The target is thioredoxin from Clostridium.

Target sequence: MIQEINDKSFVNVISNSKKVVVVDFWATWCEPCKMIAPILEEIAGELKESLEIIKINDDKNREAVDKYGISNIPTMLIFKNGELQESLTGFNPKNKLKEVFSKYI

Starting antibody Fv, with heavy (HC) and light (LC) chains each numbered sequentially: VH: EVQLQQSGAELVKPGASVKLSCKASGYTFTDDPMHWVKQRPGRGLEWIGRILPLFDLIKYNEKFKSKATLTVDKPSSTAYMQLSSLTSEDSAVYYCARMRFNGYGVLDYWGQGTTLTVSS VL: QAVVTQESALTTSPGETVTLTCRSSTGAIGDDIAANWVQEKPDHLFTGLIGGTSRRLPGVPARFSGSLIGNKAALTITGAQTEDEAIYFCALYSDFIFVFGGGTKLTVL

Every structure and binding outcome described here comes from computation rather than experiment.

The first design, LC A34I + R55W, is predicted to be strongly deleterious. In the parent sequence, LC Ala34 rests against target Trp29. LC Arg55, though close to the like charge of target Arg62, forms a salt bridge with target Asp58 and a hydrogen bond to the backbone of target Ile70. Tryptophan cannot supply that salt bridge, and isoleucine may crowd Trp29, but the variant has no reliable pose in which to check either idea.

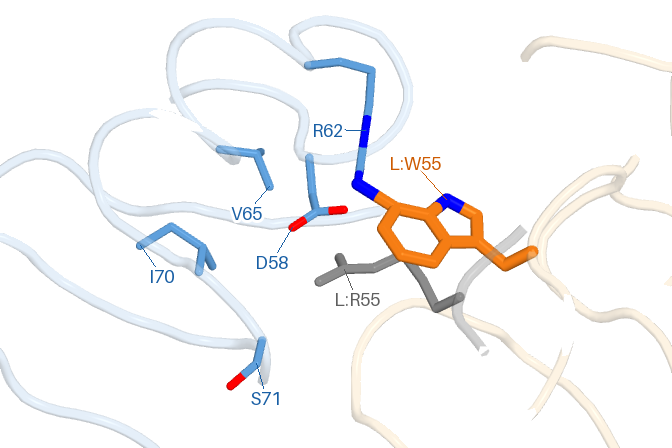
LC R55W near target Asp58, Arg62 and Ile70, with the old side chain gray, the new one orange and target residues blue. In every panel, a dashed line is a polar contact in that particular model; the discussion ignores those that don't recur across predictions.

HC R100H + LC F96Y is expected to be a much weaker binder. HC Arg100 normally hydrogen-bonds to target Asn72, while LC Phe96 lies against target Glu31 and Lys34. The shorter histidine may not reach its partner, and tyrosine adds a hydroxyl that needs accommodating. The model cannot place this variant with confidence.

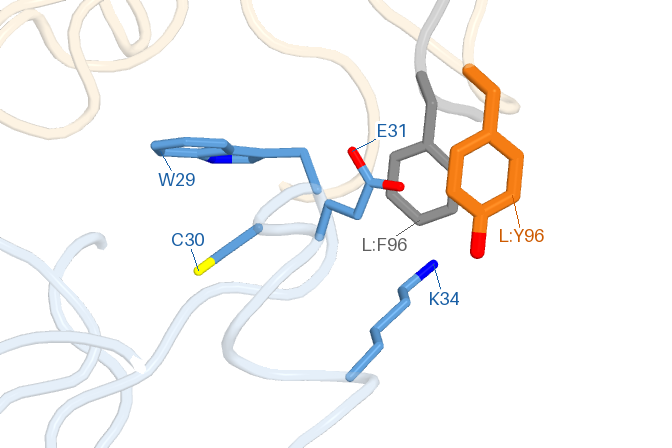
LC F96Y, laid onto the parent's pose, near target Trp29, Glu31 and Lys34.

With HC L57V + G103L, the prediction is a large loss. HC Leu57 only grazes target Glu31, and HC Gly103 brushes target Trp29 and Ile73, so little direct contact is at stake. Glycine, however, permits tight spaces and backbone turns that other residues do not, which could explain why no clear binding mode emerges.

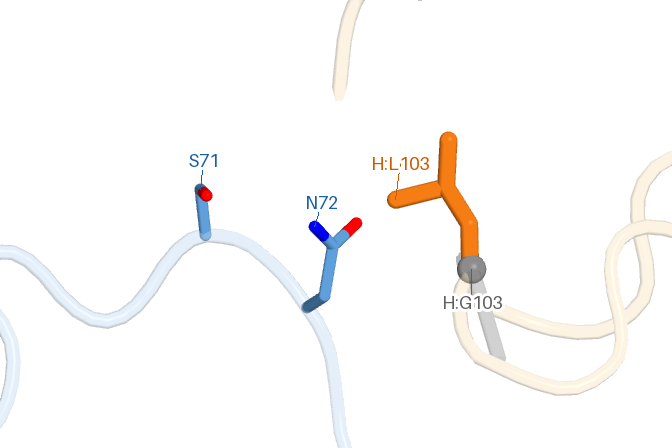
HC G103L near target Ser71 and Asn72.

HC Y104N + LC I33A is predicted to be severely damaging. HC Tyr104 packs against target Trp29, Asp58, Ser71, Asn72 and Ile73, and hydrogen-bonds to Asp58. Asparagine keeps only faint contact with Trp29, Ser71 and Asn72, while alanine gives up LC Ile33's light touch on Trp29. Hydrogen bonds from HC Arg100 to target Asn72 and from HC Asn102 to target Ile73 also disappear, as does LC Arg55's packing on target Arg62. The large ring plausibly anchors its neighbors too.

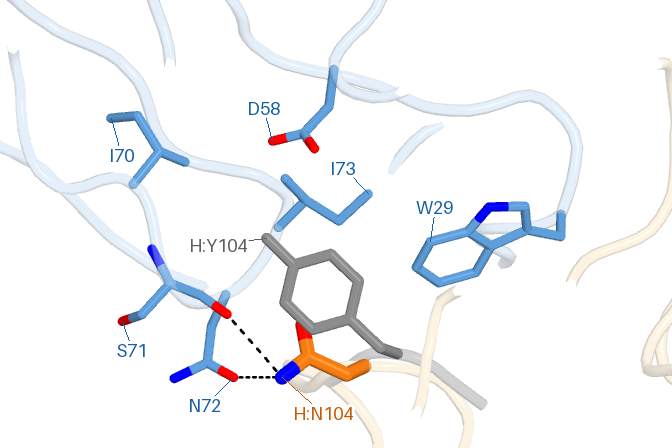
HC Y104N among target Trp29, Asp58, Ser71, Asn72 and Ile73.

By the model, HC L57K + Y104L is far less likely to bind. Leucine offers a hydrophobic surface but lacks tyrosine's flat ring and the hydroxyl suited to target Asp58. Lysine puts a positive charge where HC Leu57 skims target Glu31, yet the pair yields no dependable pose.

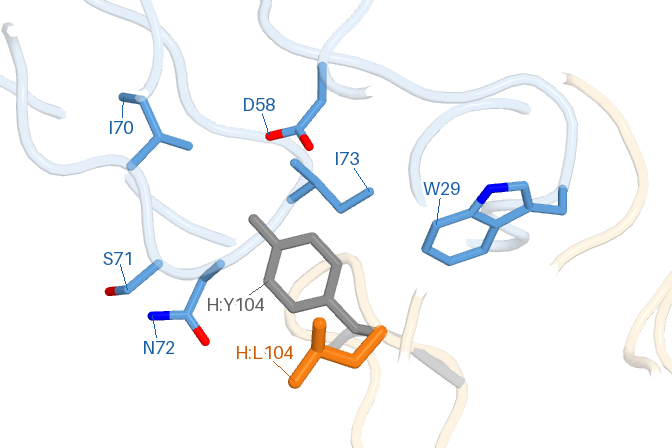
HC Y104L, laid onto the parent's pose, near target Trp29, Asp58 and Asn72.

A large loss is predicted for HC F101Y + LC F96L. HC Phe101, in CDR-H3, covers target Glu31, Pro32, Met35 and Phe91, a mostly nonpolar patch where a buried hydroxyl could be costly. Leucine meanwhile removes the LC ring that lies along target Glu31 and Lys34. With the complex unresolved, either substitution could be responsible.

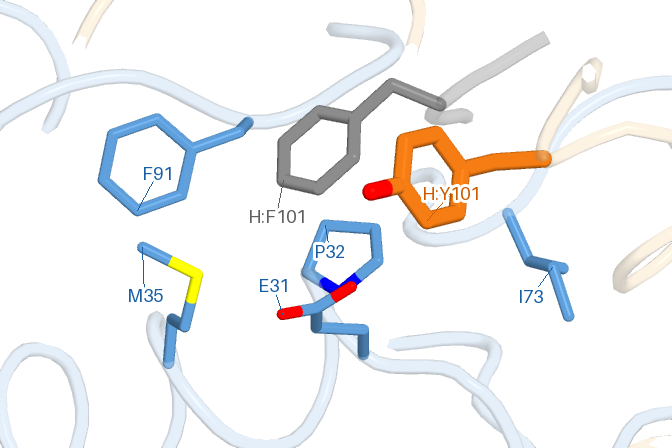
HC F101Y, laid onto the parent's pose, near target Pro32, Met35 and Phe91.

HC F101L + LC A34T is predicted to be highly deleterious. Leucine preserves the hydrophobicity of HC Phe101 but not its breadth, and threonine brings a polar branch to where LC Ala34 meets target Trp29. Poor fit at either site is a possible cause, though the variant's placement is uncertain.

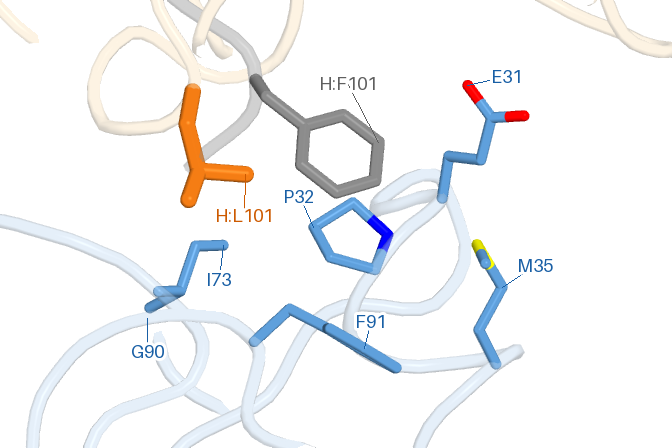
HC F101L, laid onto the parent's pose, near target Pro32, Met35 and Phe91.

HC F55Y + G105S is predicted to be beneficial. HC Phe55 packs against target Met35 and Phe91, whereas tyrosine keeps only Met35. HC Gly105 hardly reaches target Trp29, but serine settles against it. That added packing, from a side chain small enough to fit, may explain the gain, although the two substitutions are not tested separately. This design becomes the parent sequence.

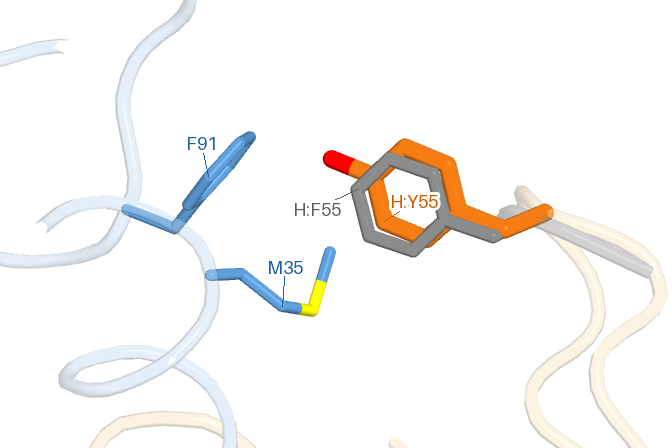
HC F55Y beside target Met35 and Phe91.

HC R50Y + G103D brings a steep predicted loss. Tyrosine removes the charge with which HC Arg50 forms a salt bridge to target Glu31. Aspartate replaces the compact HC Gly103 with a charged group near target Trp29 and Ile73. Both are plausible liabilities, and the model finds no convincing arrangement.

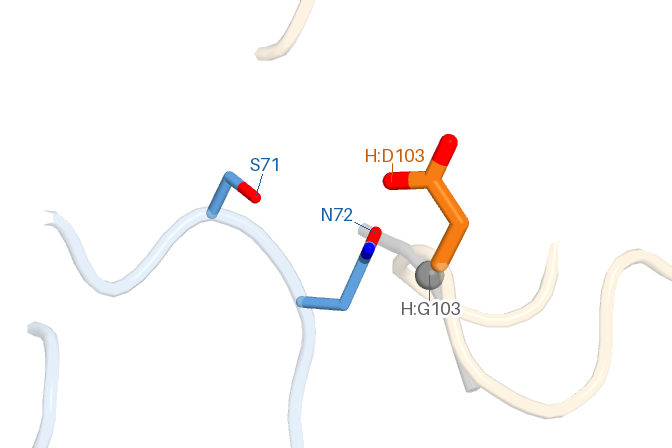
HC G103D near target Ser71 and Asn72.

HC Y55F + F101L is expected to be a far weaker binder. Leucine only grazes target Pro32, where HC Phe101 covers Glu31, Pro32 and Met35, and the restored HC Phe55 does not hold Tyr55's contact with Met35. HC Asn102 loses its hydrogen bond to the target Phe91 backbone, LC Tyr93 leaves target Trp29, and LC Phe96 leaves target Lys34. Since the starting design accommodates Phe55, leucine is the likelier cause.

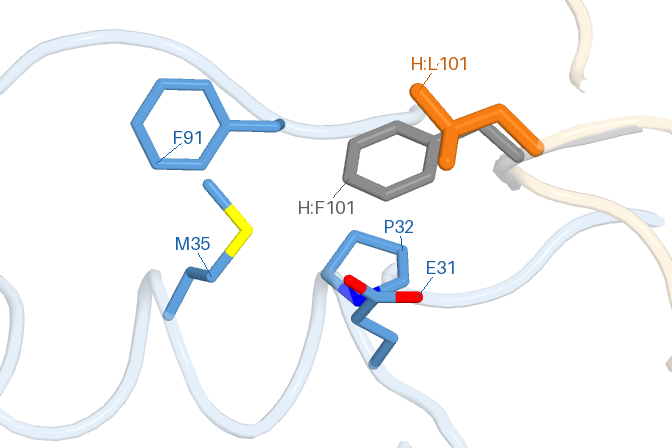
HC F101L near target Glu31, Pro32, Met35 and Phe91.

HC R100K + F101M is predicted to be very damaging, and no trustworthy pose results. Lysine retains the charge of HC Arg100 but changes the hydrogen-bonding geometry offered to target Asn72. Methionine is nonpolar but flexible, and may cover target Pro32 and Met35 less well than a rigid ring.

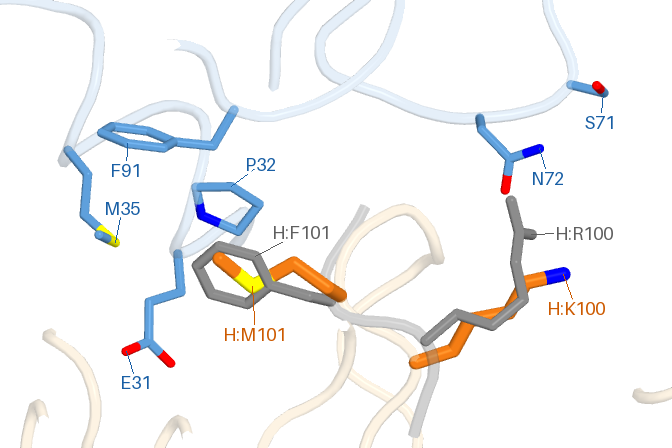
HC R100K + F101M near target Pro32, Met35, Asn72 and Phe91.

The model rates LC I33V + G52Q much less likely to bind. LC Ile33 and Gly52 both skim target Trp29, with Gly52 also near target Asp59. These slight contacts do not explain the result. Glutamine may be too large for the space, but without a credible pose that remains conjecture.

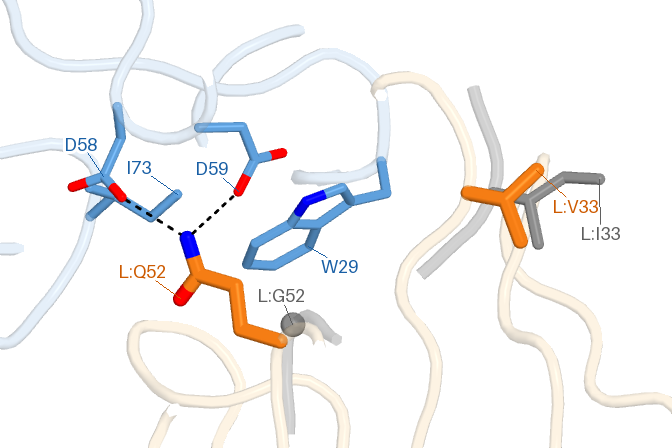
LC I33V + G52Q near target Trp29, Asp58 and Asp59.

HC Y55F + L57M is predicted to be advantageous. With HC Phe101 in place, HC Phe55 regains target Phe91 while keeping Met35. HC Met57 lightly touches target Glu31 and Met35, where this parent's leucine makes no lasting contact. Together they appear to cover the nonpolar patch more fully, and both are carried forward.

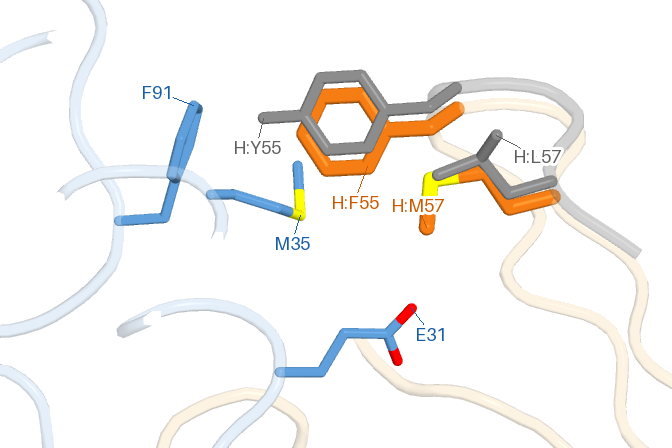
HC Y55F + L57M beside target Glu31, Met35 and Phe91.

HC P33N + LC F98Y gives a predicted gain. Neither position contacts the target consistently, before or after substitution. Elsewhere, HC Tyr104 gains packing against target Asn72, so an indirect adjustment of the loops is possible, though the contacts do not establish a cause. This design becomes the parent sequence.

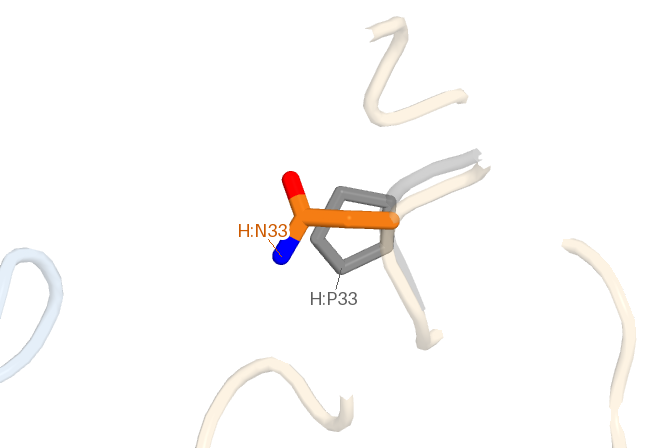
HC P33N, with no target residue close enough to be drawn.

LC D32E + D95E is predicted to be neutral. Each substitution lengthens an acidic side chain without changing its charge. LC Glu32 brushes target Thr28 and Trp29 as aspartate does, and LC Glu95 newly reaches target Lys34, but only just. The parent sequence is retained.

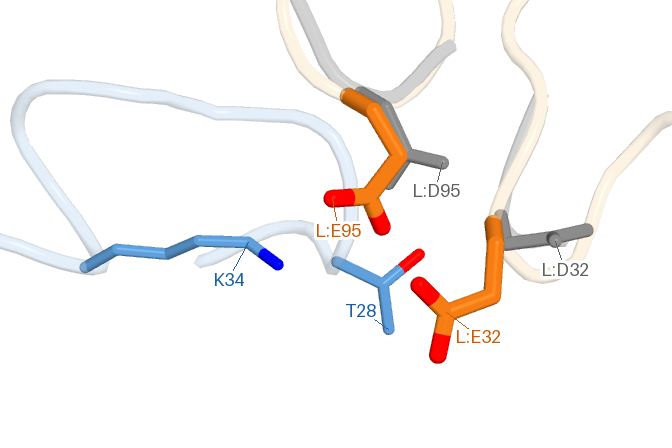
LC D32E + D95E near target Thr28 and Lys34.

The best design is therefore the start with HC P33N + L57M + G105S and LC F98Y. It is expected to be a much stronger binder than the starting antibody, and its interface is modelled with confidence.

Final sequence: VH: EVQLQQSGAELVKPGASVKLSCKASGYTFTDDNMHWVKQRPGRGLEWIGRILPLFDMIKYNEKFKSKATLTVDKPSSTAYMQLSSLTSEDSAVYYCARMRFNGYSVLDYWGQGTTLTVSS VL: QAVVTQESALTTSPGETVTLTCRSSTGAIGDDIAANWVQEKPDHLFTGLIGGTSRRLPGVPARFSGSLIGNKAALTITGAQTEDEAIYFCALYSDFIYVFGGGTKLTVL

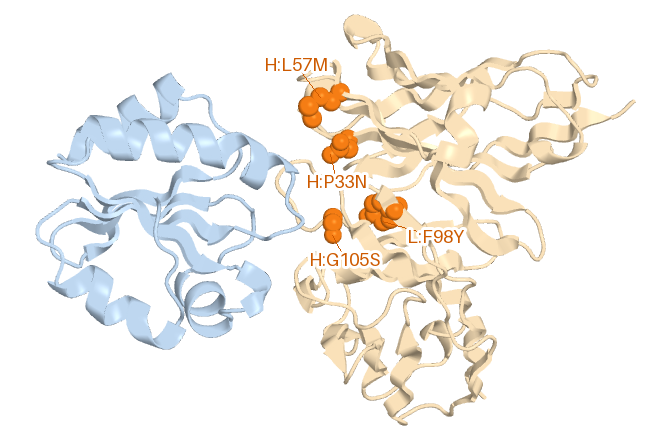
The final complex, with the target pale blue, the binder pale orange and side chains that differ from the start shown as orange spheres.

For this target, the predictions favor aromatic packing supported by well-placed polar contacts. HC Tyr104 lies among target Trp29 and the Ser71 to Ile73 loop, with its hydrogen bond to Asp58. Small side chains, HC Ser105 and LC Ala34, join LC Tyr93 around target Trp29. HC Phe101 covers target Pro32 and Met35, HC Phe55 covers Met35 and Phe91, and LC Phe96 lies along target Glu31 and Lys34.

The favored polar partners are HC Arg50 for target Glu31, LC Arg55 for target Asp58 and the Ile70 backbone, and HC Arg100 for target Asn72. HC Asn102 bonds to the backbone of target Ile73 and Phe91. In the final model, LC Asp31 also pairs with target Lys60, and LC Ser54 with target Arg62.

Because substitutions come in pairs, individual preferences remain inferences. The predictions most consistently disfavor replacing HC Phe101 or Tyr104, and also argue against replacing the three arginines or LC Phe96, or enlarging HC Gly103, LC Ala34 or LC Gly52. They favor keeping this core and making modest substitutions around it.